We began with a 76-residue minibinder that laid two helices and a loop against a transporter from Methylophilus. Every structure and every change in binding here came from a prediction model, with nothing measured at the bench.

The target: MTGKQAAFQQMLFEQIPQTKHLGMHIRHMTEDCLTMQGQFDLNKNHLNIVFGGSIAAISITTAWSFLQHRIALAGLHGALVIKQQTVKFLLPIRSDFECIASLHTNEDWAPFLTSYIQRGRARIQVNAQLRCEGKTCATFEGTFVLYQPSESAG

The starting binder: EEEEEEEEEDLEISRKLLKEFAKLYIKNNKLEVNEESIEEAFRVFRRNLGSYKPAPKSEKAWSKLFKKVKKELLEE

Structure prediction before any mutation:
Amino acid sequence: MTGKQAAFQQMLFEQIPQTKHLGMHIRHMTEDCLTMQGQFDLNKNHLNIVFGGSIAAISITTAWSFLQHRIALAGLHGALVIKQQTVKFLLPIRSDFECIASLHTNEDWAPFLTSYIQRGRARIQVNAQLRCEGKTCATFEGTFVLYQPSESAG
Amino acid sequence: EEEEEEEEEDLEISRKLLKEFAKLYIKNNKLEVNEESIEEAFRVFRRNLGSYKPAPKSEKAWSKLFKKVKKELLEE
Repeated sequence: MTGKQAAFQQMLFEQIPQTKHLGMHIRHMTEDCLTMQGQFDLNKNHLNIVFGGSIAAISITTAWSFLQHRIALAGLHGALVIKQQTVKFLLPIRSDFECIASLHTNEDWAPFLTSYIQRGRARIQVNAQLRCEGKTCATFEGTFVLYQPSESAG
Repeated sequence: EEEEEEEEEDLEISRKLLKEFAKLYIKNNKLEVNEESIEEAFRVFRRNLGSYKPAPKSEKAWSKLFKKVKKELLEE
């Protein structure tokens, strides 16, 4: 685990406290991919499977973290927010799991940056999968917006 | 000759984008405007946008673009 990964992990727990309560730990963080470890015991429901709300929260956070890190690697920053998402629940999750996020397609990256540089606003789709015991148990698709916040809110 | 003229137009579009990116990069990272920070921005630009149209298609074209934009940024 690199020093940059550890710093990002600490920032998540400090600035988004729910990530700590749900037990989100970054396992792997590169330019092209971010993998979040999910803990079954912290996220199970009354049927002893992972709670659907946790799946949604972990998916958004993993996708957001991936994209935030990649934007930072490009030396840029801004306000990053989700516009819309779809989560598909495919199989019950009964043990510790991982959430893996990446771009919908790598071809979207350059237009995303170009729009942000030229217009101060850009949209991009990030995909994620929740995997448990070698199987894809849920999928996430989210559209994120990066914009430059105004000092005067206007 | 026609291909060379099209490449020059592509360089102008890339010049504007590179200049805008470099300014934003230096501002966002709170760097001073100097050769070191500009060259850093150029490396990051090429890594992220180097294969996107209208990017230069040869090392000679990249070098020409970088030299021009660096001069412009240092004169501001």

On the binder's first helix, L17, F21 and L24 covered a largely hydrophobic patch around the target's L76 and I117, while Y25, N28 and N29 met the target's G75 to H77 loop. From the second helix, V44 touched the target's A74, N48 reached its W109, and L49 lay on its A110 and L113. Just beyond, the binder's Y52 rested near the target's A110. Each variant was built on the best design so far, the reference, and swaps always name binder residues.

The N48Q variant, modelled with the target, was seemingly a stronger binder and became the reference. Glutamine kept asparagine's contacts with the target's W109 and L113, and added a hydrogen bond to its E31 and packing on its A74. The longer reach may have helped in this setting.

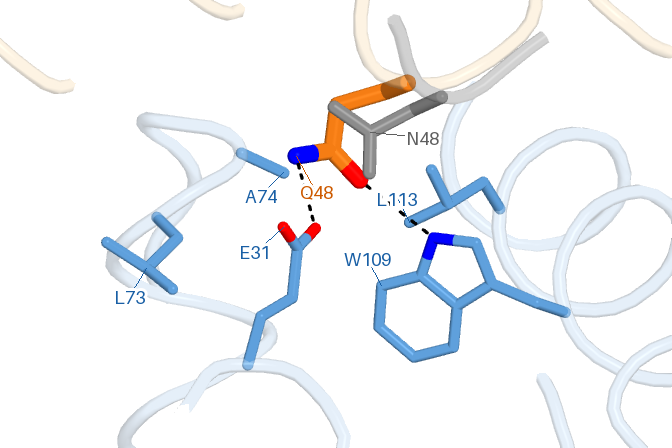
N48Q beside the target's E31, A74, W109 and L113, with the old side chain gray, the new one orange and target residues blue. The close-ups each come from a single predicted structure, whose polar contacts are dashed; the text counts only contacts that most of the models share.

In the Y52Q variant, the predicted hold on the target was weaker. Glutamine still touched the target's A110 and even bonded to its E107 backbone, but the binder's N28 and Q48 lost contacts. Perhaps the aromatic ring had steadied the whole pose.

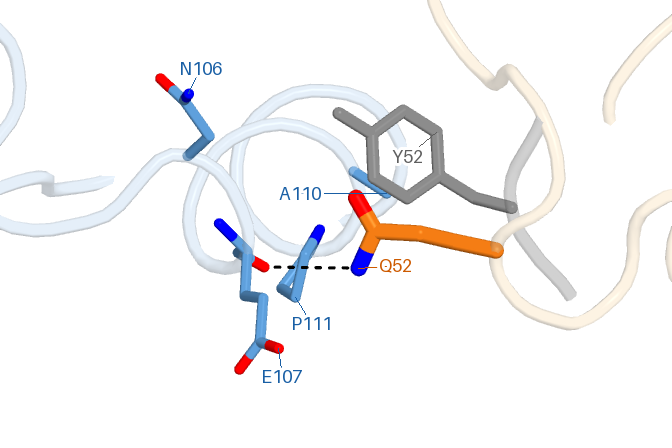
Y52Q near the target's E107 and A110.

With F21I came a probable impairment, and a large one. Like phenylalanine, isoleucine packed on the target's L76 and I117, yet contacts slipped at the binder's N28 and L49. Isoleucine branches close to the backbone and may have fitted this helix site poorly.

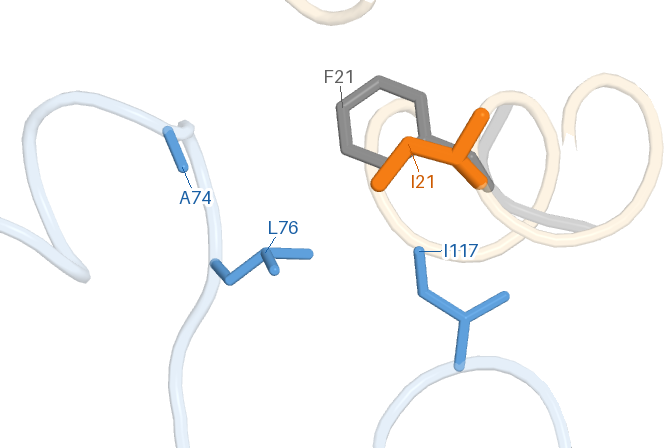
F21I with the target's A74, L76 and I117.

The prediction for L17W+F21A+L24K+Q48W was sharply affinity-reducing. The model could not place this binder reliably. Three side chains covering the target's L76 and I117 patch had changed along with position 48, so no single swap could be blamed.

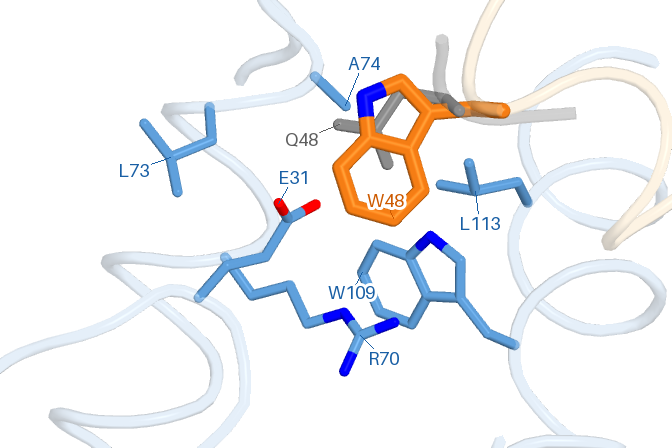
Q48W, laid onto the earlier design's pose, among the target's E31, A74, W109 and L113.

L17M+E20D+L24T+Q48F was likewise predicted to lower affinity greatly, and had no trustworthy placement. Threonine offered less hydrophobic surface than the leucine that had met the target's L76 and Y116, and phenylalanine could not make glutamine's hydrogen bonds, but these were only suspects.

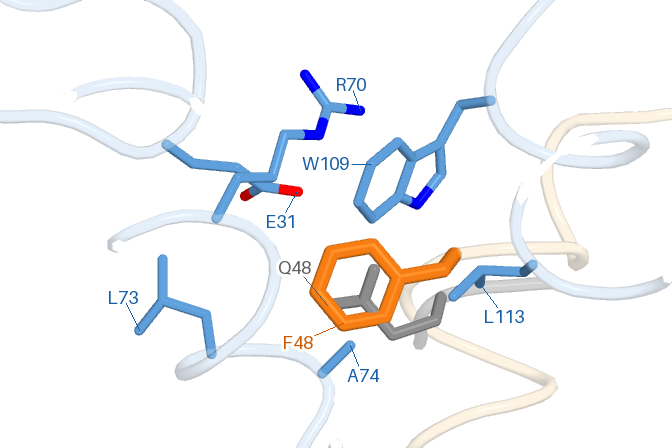
Q48F with the target's E31, A74, W109 and L113.

Computed against the reference, Y52R was strongly negative for binding. Arginine touched the target's E107 and A110 without forming a salt bridge, and the binder's N28 and Q48 lost the same contacts as with Y52Q. A flexible, charged chain apparently could not stand in for the ring.

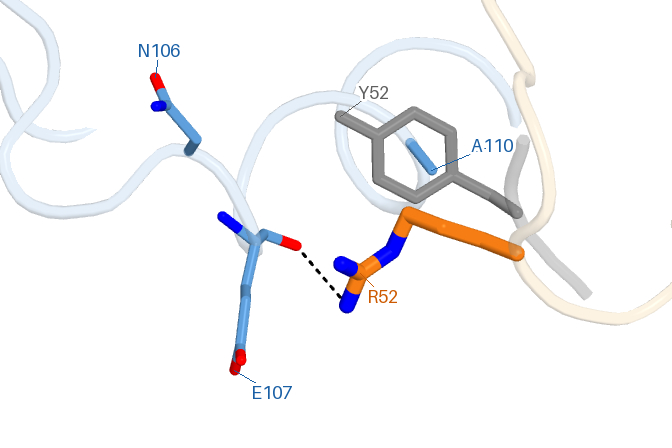
Y52R beside the target's N106, E107 and A110.

The modelled F21N+L24I+N28Y+L49M variant appeared a far weaker binder, with no dependable pose. It put a polar amide where phenylalanine had covered the target's L76 and I117, and replaced the amide that bonded to its H77 backbone. Any of the four swaps might have contributed.

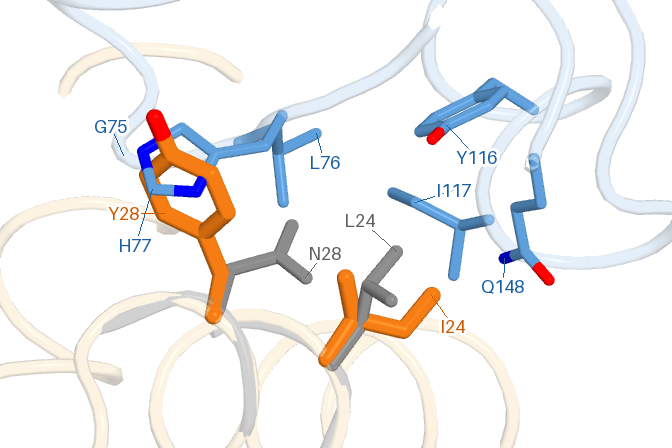
N28Y and L24I, overlaid on the earlier design's pose, near the target's L76, H77, Y116 and I117.

With Y52N, the binder's computed grip loosened. Asparagine still touched the target's A110, but the binder's N28 and Q48 suffered the familiar losses. Three polar replacements now suggested that ring bulk mattered here.

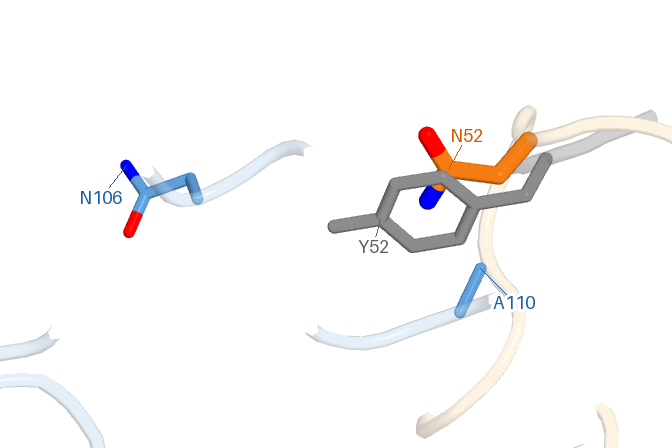
Y52N with the target's N106 and A110.

F21S+L24I+K27D+R47K meant a probable severe impairment, and its position on the target was uncertain. Serine removed the ring from the target's L76 and I117, while aspartate reversed the charge that had paired with its E151. The binder's R47, which had bridged to the target's E31, changed too, so the causes stayed entangled.

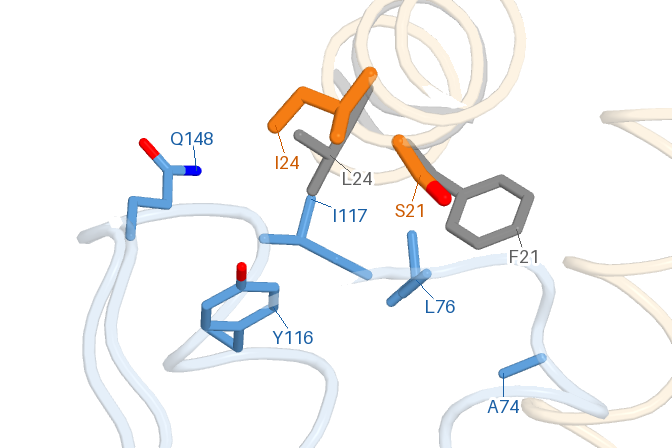
L24I and F21S, superimposed on the earlier design's pose, by the target's L76, Y116 and I117.

The prediction for E20K+N28Q+V44I+Y52W was affinity-enhancing, and all four swaps entered the reference. Where glutamate had only grazed the target's I117, lysine bonded to its Q118 backbone. Glutamine kept the bond to the target's H77 backbone and added one to its Y116. Isoleucine stayed on the target's A74, and tryptophan spread from its A110 onto T114. That fitted a preference for a ring at 52, though the credit belonged to the set.

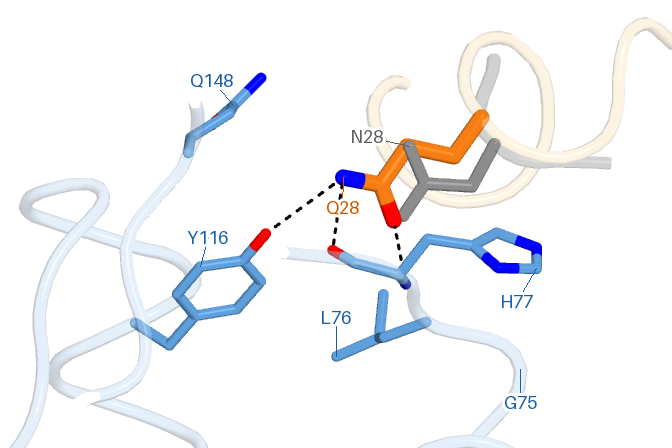
N28Q among the target's L76, H77, Y116 and Q148.

Q28K came out as heavily affinity-lowering in the model, which no longer found a convincing pose. Glutamine's neutral amide, able to both donate and accept hydrogen bonds, had linked the target's H77 backbone and Y116. Lysine only donates and brings a charge, which plausibly did not suit this site.

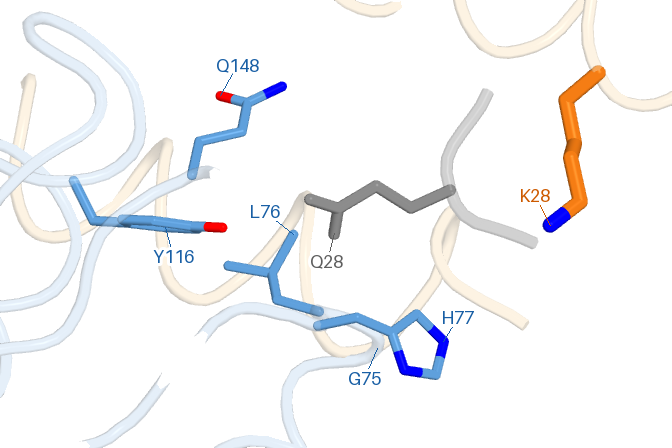
Q28K, placed on the earlier design's pose, near the target's H77 and Y116.

Against the reference, L24K+R47Q+Q48N+L49M computed as negative for binding. Lysine kept leucine's packing and gained a bond to the target's Q148. However, positions 47 and 48 both let go of the target's E31, and methionine missed its T114. Those losses may together have outweighed the gain.

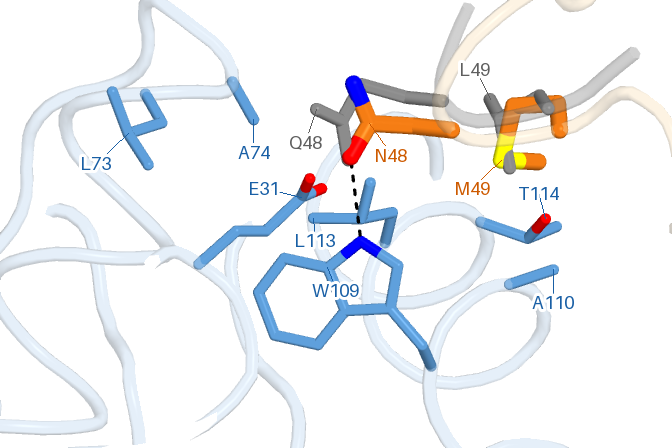
Q48N and L49M with the target's E31, W109, A110, L113 and T114.

The Q48N variant, modelled alone, seemed no different as a binder, and the reference stood. Asparagine lost the bond to the target's E31 but held its A74, W109 and L113. Glutamine's earlier advantage thus seemed to depend on the surrounding design, and the previous variant's decline probably involved its other swaps.

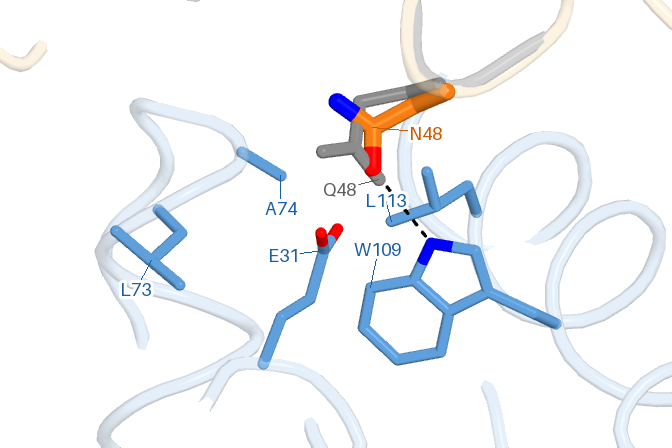
Q48N beside the target's E31, A74, W109 and L113.

In the F21L variant, the predicted hold was essentially unchanged, so phenylalanine stayed. Leucine covered the same target residues, L76 and I117, and the binder's L24 also reached the latter. Since isoleucine had fared badly, albeit in an earlier reference, shape seemed to matter more than aromaticity.

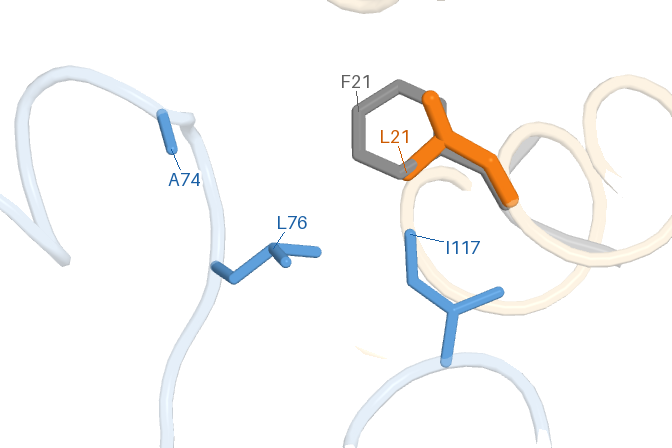
F21L with the target's A74, L76 and I117.

For L49S, the verdict was probable impairment on a large scale. Leucine had packed on the target's A110, L113 and T114, whereas serine made no lasting contact. The binder's W52 moved onto the target's L113 and I117, and polar links from the binder's K20, N29 and R47 disappeared, suggesting that leucine had anchored the pose.

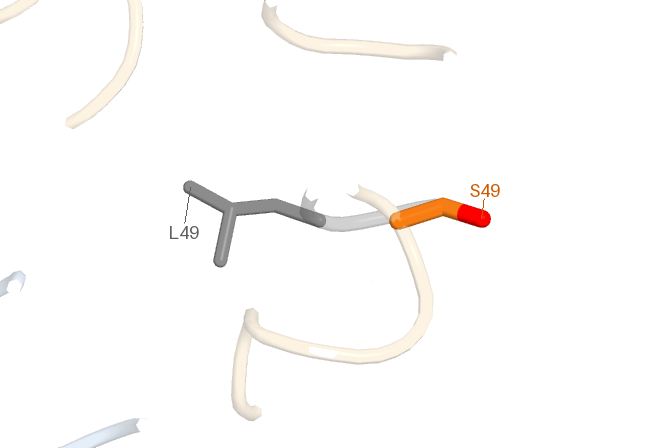
L49S, with the old binder laid onto the new pose and no target residue near enough to draw.

The prediction for Q48M was affinity-neutral, and it was not kept. Methionine gave up the hydrogen bonds to the target's E31 and W109 but packed on its A74 and W109. Nonpolar contact apparently served about as well here.

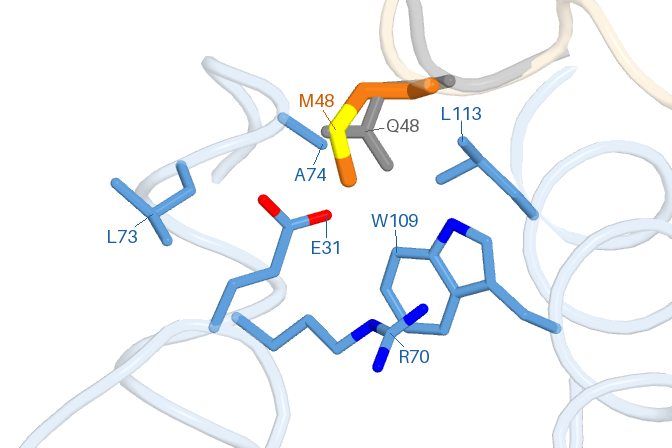
Q48M among the target's E31, A74, W109 and L113.

L49N was classed by the model as affinity-lowering. Asparagine, too, failed to hold the target's A110, L113 and T114, and the binder's R47 and Q48 released the target's E31. The damage was milder than with serine, but again a polar group seemed ill suited to this surface.

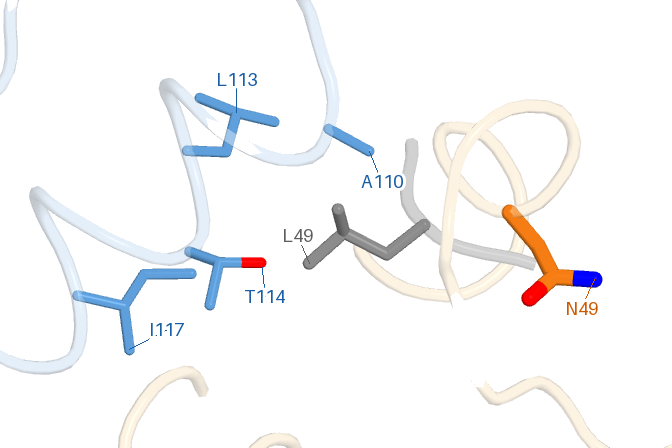
L49N near the target's A110, L113, T114 and I117.

Computed against the reference, Y25F was positive for binding and was carried forward. Both rings packed on the target's G75, so the contacts did not explain the gain. Possibly the hydroxyl, with no hydrogen bond to the target, had been a burden.

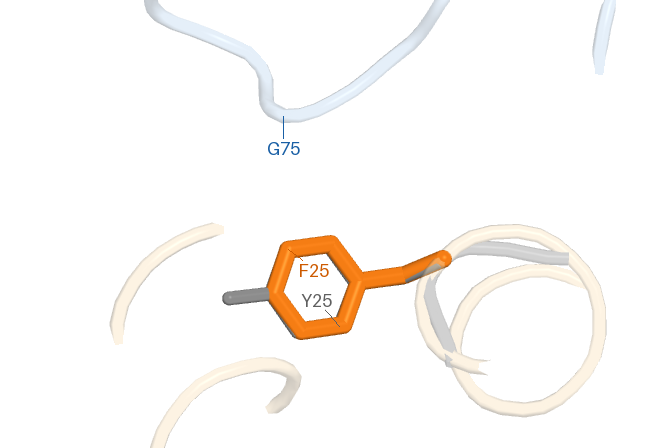
Y25F beside the target's G75.

The modelled K20R variant looked about as good a binder as the reference, and lysine remained. Arginine kept the packing on the target's I117 and Q118 and the bond to its Q118 backbone, adding one to its I117 backbone. Either long, basic side chain seemed adequate.

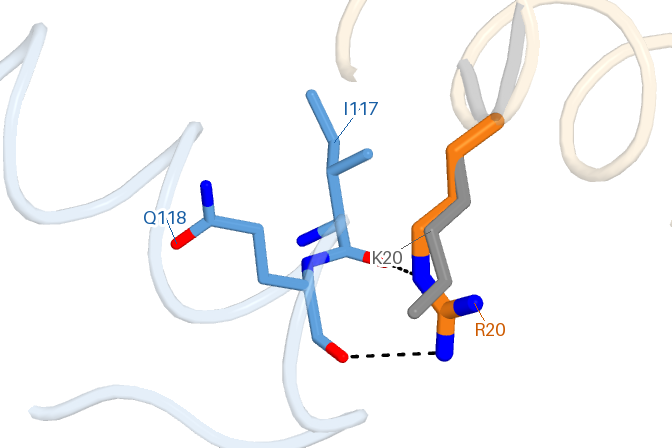
K20R with the target's I117 and Q118.

The best design overall therefore carried E20K+Y25F+N28Q+V44I+N48Q+Y52W. It was predicted to bind far better than the start, with a confidently modelled interface.

Its sequence: EEEEEEEEEDLEISRKLLKKFAKLFIKQNKLEVNEESIEEAFRIFRRQLGSWKPAPKSEKAWSKLFKKVKKELLEE

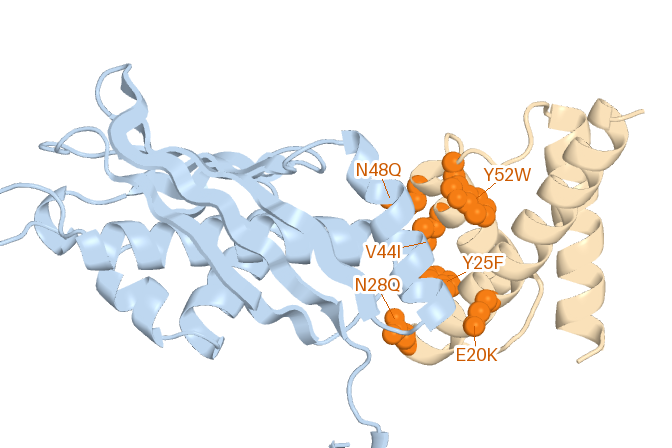
The whole final complex, target pale blue and binder pale orange, with side chains that differ from the start as orange spheres.

So what did this target want? The predictions favored a hydrophobic core: phenylalanine or leucine at binder position 21, against the target's L76 and I117, and leucine at 49, against its A110, L113 and T114. The binder's L17, L24 and I44 extended that surface, though none was tested alone. Rings were favored too, with phenylalanine at 25 and tyrosine or tryptophan at 52.

Around the core, the predictions favored a neutral amide at binder position 28, facing the target's H77. They accepted lysine or arginine at 20 and, in the later design, glutamine, asparagine or methionine at 48. The binder's K27 and R47 paired with the target's E151 and E31, although their individual worth was never isolated. What the predictions argued against was isoleucine at 21, lysine at 28, small polar residues at 49, and trading the ring at 52 for an amide or arginine.